The target was the CUB domain of human CUB and sushi domain-containing protein 1.

Target sequence: CGGQYTGSEGVVLSPNYPHNYTAGQICLYSITVPKEFVVFGQFAYFQTALNDLAELFDGTHAQARLLSSLSGSHSGETLPLATSNQILLRFSAKSGASARGFHFVYQAV

Starting nanobody, numbered sequentially rather than by an antibody scheme: QLQLVESGGGLVQAGGSMRLSCAASRNTDNAFVGWHRQAPGKQRELVAKIERDTPRYADSVKGRFTISRDNTKNTVYLQMNSLKVEDTAVYYCAAVSYSERELYWGQGTQVTVSS

The predicted pose of the binder on its target:
Amino acid sequence: CGGQYTGSEGVVLSPNYPHNYTAGQICLYSITVPKEFVVFGQFAYFQTALNDLAELFDGTHAQARLLSSLSGSHSGETLPLATSNQILLRFSAKSGASARGFHFVYQAV
Amino acid sequence: QLQLVESGGGLVQAGGSMRLSCAASRNTDNAFVGWHRQAPGKQRELVAKIERDTPRYADSVKGRFTISRDNTKNTVYLQMNSLKVEDTAVYYCAAVSYSERELYWGQGTQVTVSS
Repeated sequence: CGGQYTGSEGVVLSPNYPHNYTAGQICLYSITVPKEFVVFGQFAYFQTALNDLAELFDGTHAQARLLSSLSGSHSGETLPLATSNQILLRFSAKSGASARGFHFVYQAV
Repeated sequence: QLQLVESGGGLVQAGGSMRLSCAASRNTDNAFVGWHRQAPGKQRELVAKIERDTPRYADSVKGRFTISRDNTKNTVYLQMNSLKVEDTAVYYCAAVSYSERELYWGQGTQVTVSS
């Protein structure tokens, strides 16, 4: 799970989406838009089990500024604006339960 | 609610110039305003943006396109010079509001560059 995402726009899906994700995973999604721009991101759909976290960082590392930390129901949630052309989405599905997961969309702005 | 209206598109000869306008229904001083374009069969791409008074450009248009803002008219302009056939696209104005965390789109204006 996880991956590298590039270009001026894209879609990031949780494992098995639109079916339930697999419990016990940590997935890292690296998103890079062209260097002159920043990432605008929104969860078109978001449903996770309680304590299964989607964390978004303003940069390529988990030590970067945390933009958002989400668990539960957050469909339609828009991220705070990133300040760089790169973000990291870390999905930690460690609760032992599962749900449908997420459909994250992003654009360079 | 922010509304964006593009104007200024049309047909132009290669090597020519055209200016696009994006009129906003309210002040956009504390937002990014940008121009995106979508050519037939291609993904939409961001070509220029302005944050406050700082412009940025995609590599494909650097030196040919200039983005500017007139805050007294709530309008952002895209001056397009030395136009090429590959600049043919629908051009969309977009604004990102920091406070609302919203991305707003205009309806688009067609630019056609003929050889």

Every structure and outcome here was predicted by computer, and none was measured in an experiment.

The first variant put tryptophan in place of Val96, in the nanobody's CDR3, and was predicted to impair binding. Valine had rested against the target's Phe40 and Val109, whereas the variant could not be placed reliably on the target. The rigid double ring may have been too broad for that hydrophobic spot. The starting design remained the template, the design on which each change was made and against which it was judged.

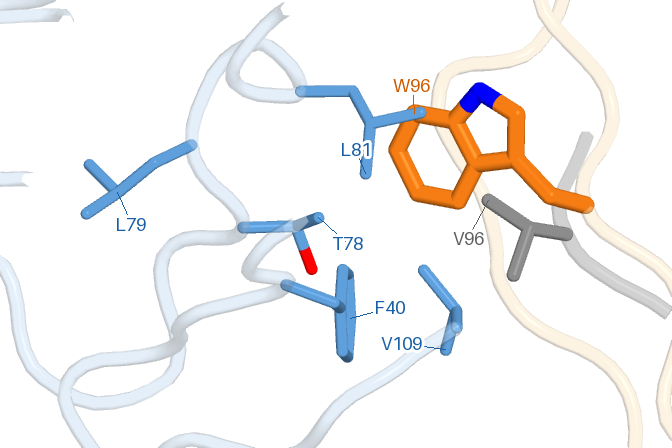
Tryptophan in place of Val96, with the old side chain in gray, the new one in orange and target residues, including Phe40, Leu81 and Val109, in blue. The close-ups each come from a single predicted structure, whose polar contacts are dashed; the text counts only contacts that most of the models share.

In CDR1, tryptophan in place of Phe32 was predicted to destabilize the complex. The phenylalanine had lain across the target's Leu81 and Val109. No dependable arrangement emerged with tryptophan, so crowding of these two aliphatic side chains by the larger ring was only an inference.

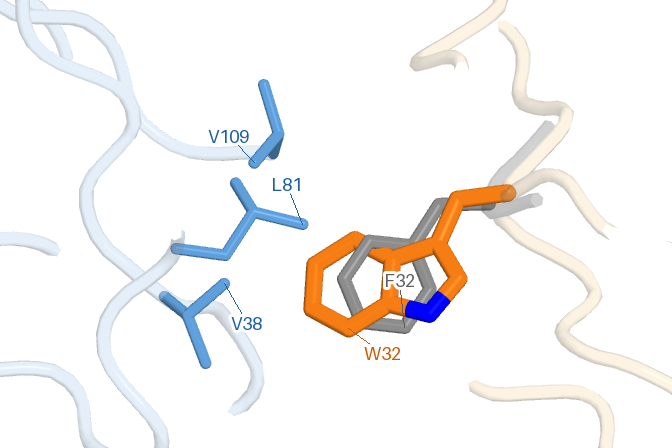
Tryptophan in place of Phe32, with the target's Val38, Leu81 and Val109.

With isoleucine in place of Val96, the prediction was for impaired binding. Valine's contacts with the target's Phe40 and Val109 gave way to an uncertain model. Isoleucine keeps the branched, nonpolar character and adds just one carbon, which suggested that extra hydrophobic bulk was not sufficient here and that its shape mattered.

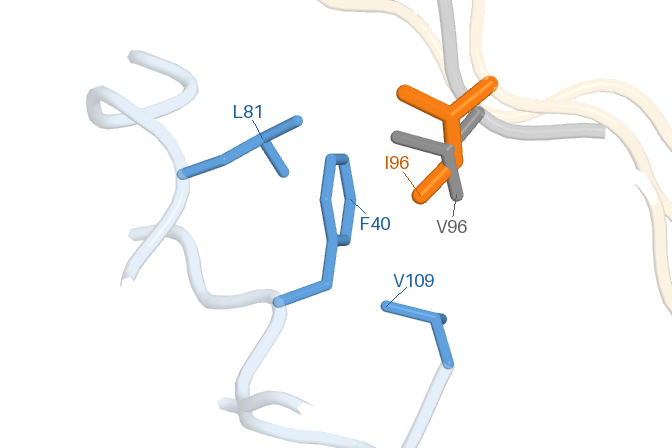
Isoleucine in place of Val96, with the target's Phe40, Leu81 and Val109.

Phenylalanine in place of Ala58, in CDR2, left predicted binding essentially unchanged. Alanine had only grazed the target's Phe37, while the new ring settled against both Phe37 and Pro34. The added contact brought no evident benefit, and the template kept its alanine.

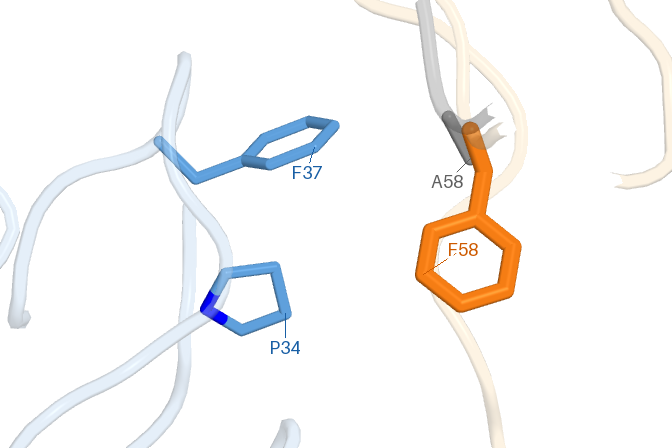
Phenylalanine in place of Ala58, with the target's Pro34 and Phe37.

Leucine in place of Phe32 was predicted neither to stabilize nor to destabilize the complex. The variant's position was too uncertain to tell whether leucine took over the ring's contacts with the target's Leu81 and Val109. The result hinted that an aromatic ring was dispensable at this CDR1 position, but the change was not carried forward.

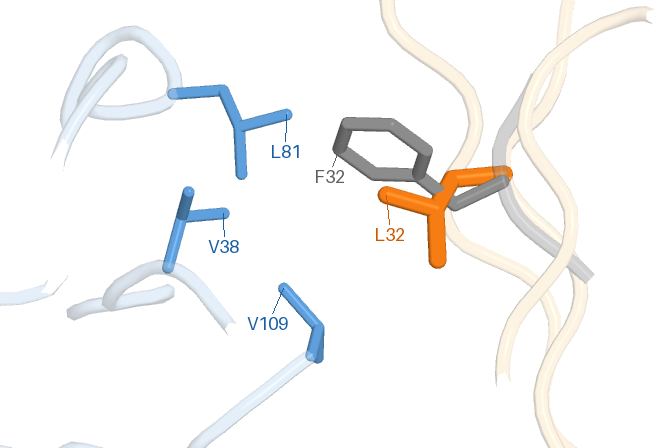
Leucine in place of Phe32, with the target's Val38, Leu81 and Val109.

In CDR3, aspartate in place of Tyr98 was predicted to impair binding. Tyrosine had leaned on the target's Leu81, and with aspartate there was no trustworthy model of the interface. A short, charged side chain would be a poor substitute for a ring covering a leucine, which probably accounted for the loss.

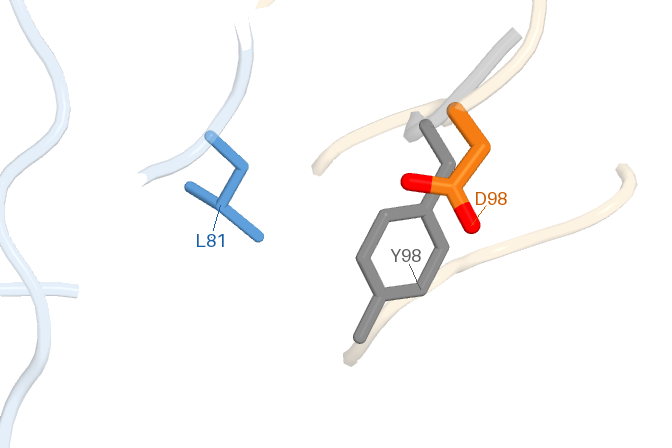
Aspartate in place of Tyr98, with the target's Leu81.

A variant with phenylalanine in place of Arg101, in the same loop, was predicted to form a less stable complex. Arginine had run alongside Thr78 and Pro80 in a target loop, but where the phenylalanine went could not be established. That partly polar surface may have suited a long, flexible side chain better than a rigid ring.

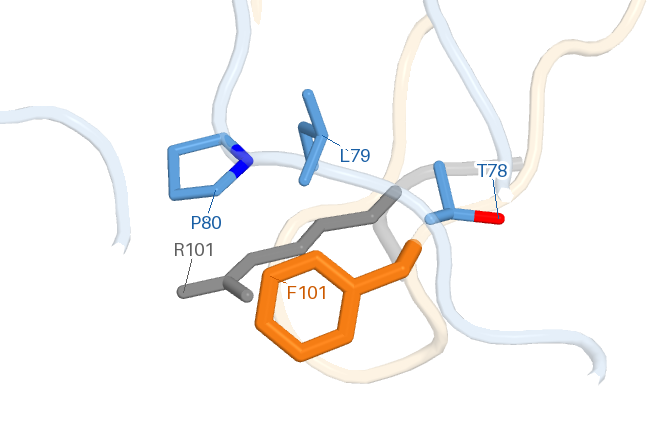
Phenylalanine in place of Arg101, with the target's Thr78, Leu79 and Pro80.

Tyrosine in place of Phe32 was predicted to impair binding. The change added only a hydroxyl to the ring that had touched the target's Leu81 and Val109, yet the nanobody no longer docked convincingly. Taken with tryptophan and leucine, this suggested that the position tolerated a smaller hydrophobic side chain more readily than a larger or more polar one.

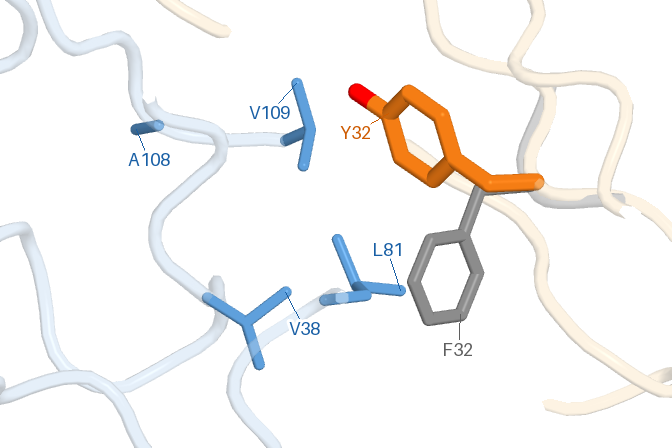
Tyrosine in place of Phe32, laid onto the template's pose, with the target's Val38, Leu81, Ala108 and Val109.

Valine in place of Leu103, toward the end of CDR3, was predicted to destabilize the complex. Leucine had made a hydrophobic contact with Phe40, on a target strand. The shorter valine may have failed to reach that ring, although the variant's model was too unsure to show it.

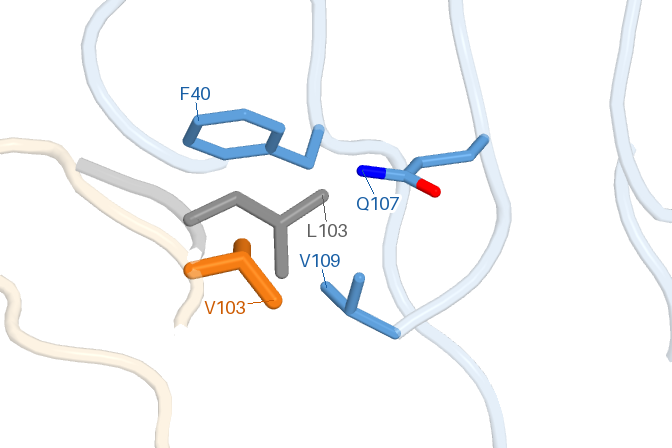
Valine in place of Leu103, with the target's Phe40, Gln107 and Val109.

Putting phenylalanine in place of Leu103 was also predicted to impair binding. A ring might in principle have stacked on the target's Phe40, but no well-defined interface replaced the leucine contact. Since a smaller and a larger hydrophobic residue both fared worse, leucine's particular length and branching seemed to fit this site.

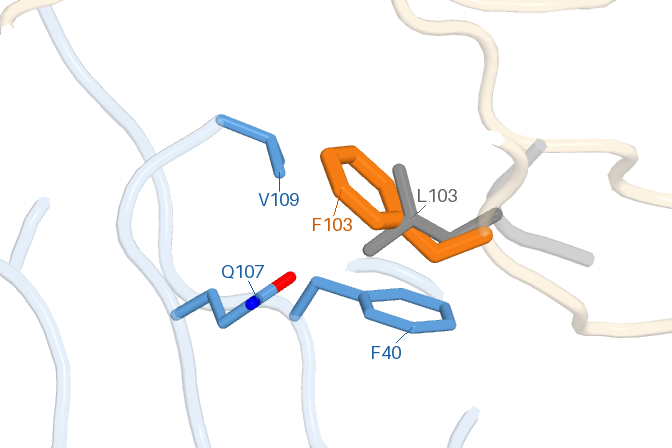
Phenylalanine in place of Leu103, with the target's Phe40, Gln107 and Val109.

In CDR2, arginine in place of Tyr57 was predicted to destabilize the complex. Tyrosine had merely brushed the target's Glu36 and Phe37, and the variant gave no reliable structure in which to look for a salt bridge to the glutamate. Such light contacts did not explain the loss; the tyrosine may have been supporting its own loop.

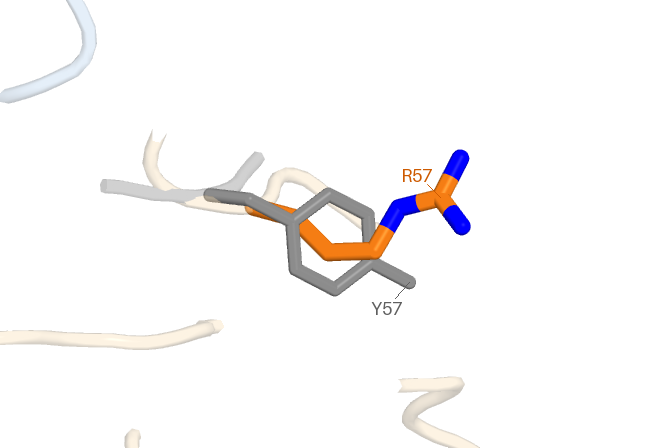
Arginine in place of Tyr57, with no target residue close enough to be drawn.

Next door, serine in place of Arg56 was predicted to impair binding. Arginine had lain against the target's Glu36 and formed a salt bridge with it, while the serine variant had no settled position. Serine has neither the charge nor the reach for that pairing, on which this template apparently relied.

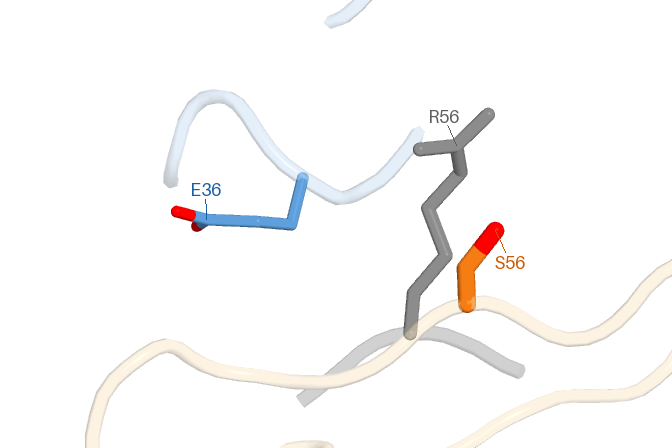
Serine in place of Arg56, with the target's Glu36.

Tyrosine in place of Val96 was predicted to improve binding greatly. Where valine had touched the target's Phe40 and Val109, tyrosine lay against Phe40 and Leu81. Contacts shifted elsewhere too: the nanobody's Asp59 gained a salt bridge to the target's Lys35, and the backbone of its Arg101 gained a hydrogen bond to the target's Thr78, while its Arg56 lost both packing and salt bridge with the target's Glu36. A single flat ring plausibly spanned the hydrophobic patch in a way that neither the branched isoleucine nor the wider tryptophan could. This variant became the template.

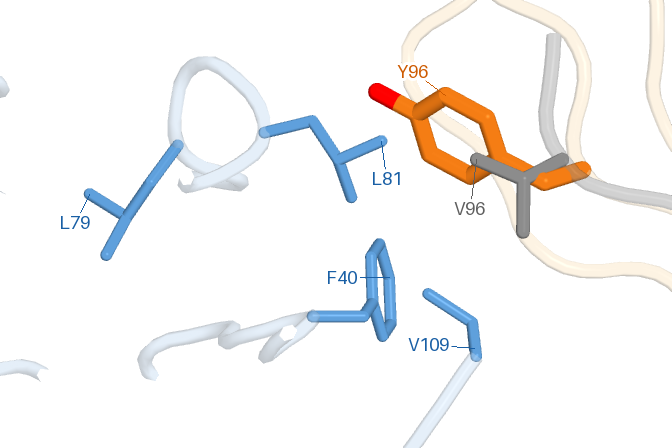
Tyrosine in place of Val96, with the target's Phe40, Leu79, Leu81 and Val109.

On the Tyr96 template, phenylalanine in place of Arg101 was again predicted to destabilize the complex. Arginine had rested on the target's Pro80 and hydrogen-bonded through its backbone to Thr78, whereas phenylalanine made only glancing contact with the target's Phe40 and Thr78. Because phenylalanine has the same backbone groups, the missing hydrogen bond suggested that the side chain helped position this stretch of CDR3.

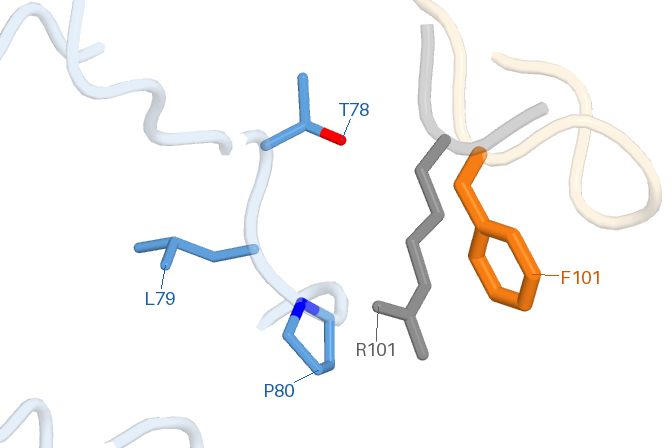
Phenylalanine in place of Arg101, with the target's Thr78, Leu79 and Pro80.

Phenylalanine in place of Ala58, repeated on this template, was now predicted to impair binding. Alanine already sat against the target's Phe37, and the ring once more added Pro34. However, the nanobody's Leu46 lost contact with the target's Ala108, and its Asp59 lost the salt bridge to the target's Lys35. The extra bulk may have nudged the framework away, so that a change that had been neutral in one background was costly in another.

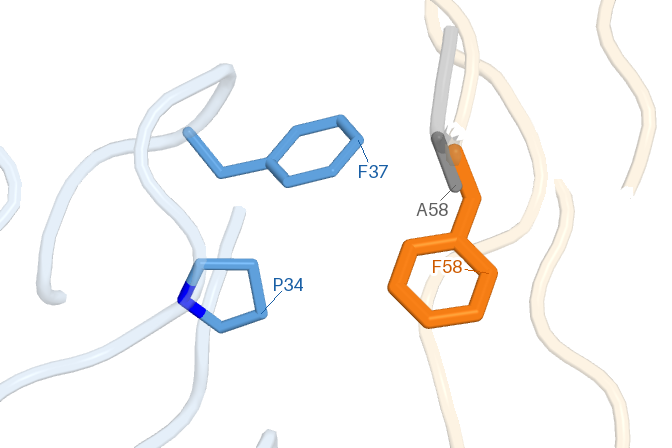
Phenylalanine in place of Ala58, with the target's Pro34 and Phe37.

Arginine in place of Glu102, a charge reversal in CDR3, was predicted to stabilize the complex. Glutamate had scarcely reached the target's Thr78, and arginine made no consistent contact with the target, so direct contacts did not explain the gain. Longer-range electrostatics or an effect on the loop's conformation were both possible. Arg102 joined Tyr96 in the template.

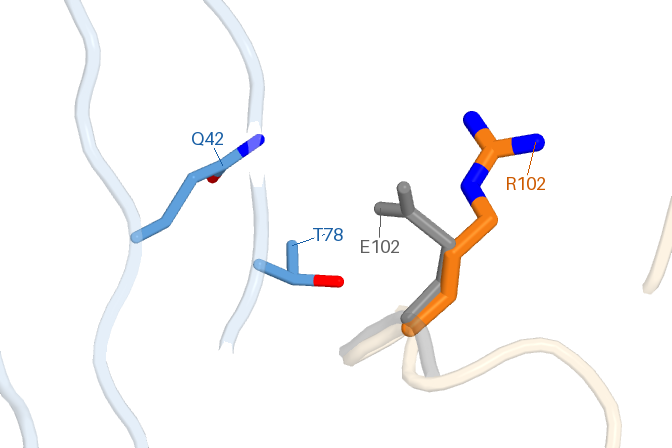
Arginine in place of Glu102, with the target's Gln42 and Thr78.

With isoleucine in place of Phe32, binding was predicted to improve by a large margin. Phenylalanine had touched the target's Leu81 and Val109, and isoleucine kept only Val109. In the nanobody's framework, Arg44 came to lie against the target's Glu9, Gln43 lost a hydrogen bond to the backbone of the target's Ser8, and Lys62 was no longer close to the like charge of the target's Lys35.

A compact side chain may have let the nanobody seat itself better, especially with Tyr96 already covering the target's Leu81. That reading agreed with the losses from larger rings and the tolerance of leucine. Leucine had been tried only on the starting design, though, so isoleucine's advantage over it could have reflected shape, background or both. Ile32 was carried forward.

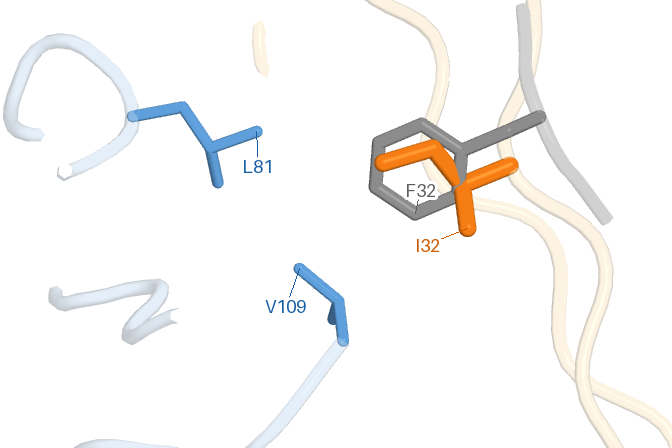
Isoleucine in place of Phe32, with the target's Leu81 and Val109.

Aspartate in place of Thr54, in CDR2, made no appreciable difference to predicted binding. Neither residue kept up any contact with the target, so the new charge presumably had little to act on. The template retained threonine.

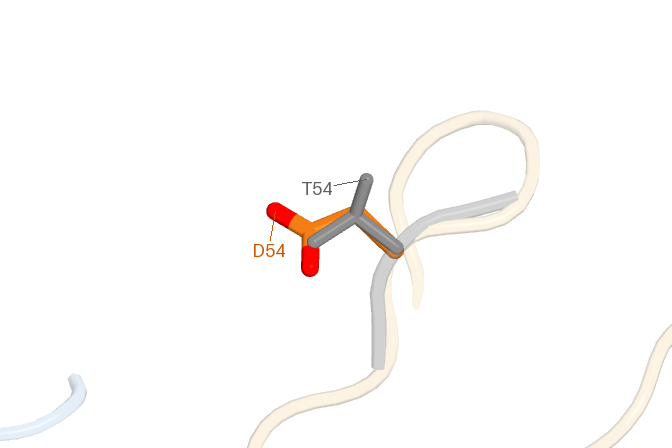
Aspartate in place of Thr54, with no target residue close enough to be drawn.

Glutamate in place of Tyr96 was predicted to destabilize the complex severely. In this template the tyrosine touched the target's Phe40, Leu81 and Val109 together, and with glutamate no credible docking remained. The likely cost was twofold: the ring was removed, and a carboxylate that prefers water was presented to a hydrophobic patch. Tyrosine stayed.

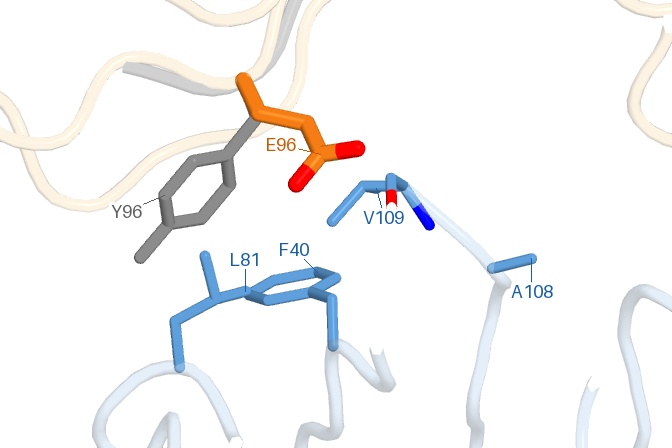
Glutamate in place of Tyr96, laid onto the template's pose, with the target's Phe40, Leu81, Ala108 and Val109.

The best design overall carried isoleucine in place of Phe32, tyrosine in place of Val96 and arginine in place of Glu102. It was predicted to bind far better than the starting nanobody, and its interface was modelled with confidence.

Final sequence: QLQLVESGGGLVQAGGSMRLSCAASRNTDNAIVGWHRQAPGKQRELVAKIERDTPRYADSVKGRFTISRDNTKNTVYLQMNSLKVEDTAVYYCAAYSYSERRLYWGQGTQVTVSS

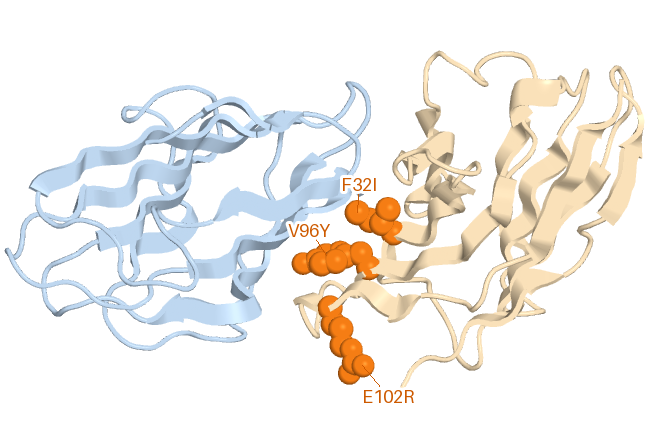
The whole final complex, with the target in pale blue, the nanobody in pale orange and the side chains that differ from the start as orange spheres.

What the predictions favored above all was a well-fitted cover for the target's hydrophobic patch of Phe40, Leu81 and Val109. On the nanobody, that meant tyrosine at position 96, touching all three, and a compact aliphatic residue at 32, with isoleucine against Val109. They also favored keeping Tyr98 against the target's Leu81, Leu103 against its Phe40, Gln107 and Val109, and Arg101 along its Pro80. Arginine was preferred to glutamate at nanobody position 102, despite having no steady partner.

Around that core, the nanobody's Leu46, Lys49 and small Ala58 gathered on the target's Phe37, with Leu46 also hydrogen-bonding through its backbone to the target's Ser8, and Lys49 to the backbone of the target's Val109. Complementary charges completed the final model: the nanobody's Arg44 paired with the target's Glu9, its Asp59 with Lys35, and both its Lys62 and, once again, its Arg56 with Glu36. Of these, only Arg56 and Ala58 were varied, so the case for the rest came from modelled contacts alone.

The predictions argued against tryptophan or tyrosine at nanobody position 32, against isoleucine, tryptophan and especially glutamate at 96, and against aspartate at 98. They also disfavored trading Leu103 for valine or phenylalanine, Arg101 for phenylalanine, Arg56 for serine or Tyr57 for arginine, and a ring at 58 was neutral at best. Larger side chains and added contacts were poor guides on their own, and the favored residues appeared to be those whose shape fitted the patch while leaving the surrounding charges able to pair.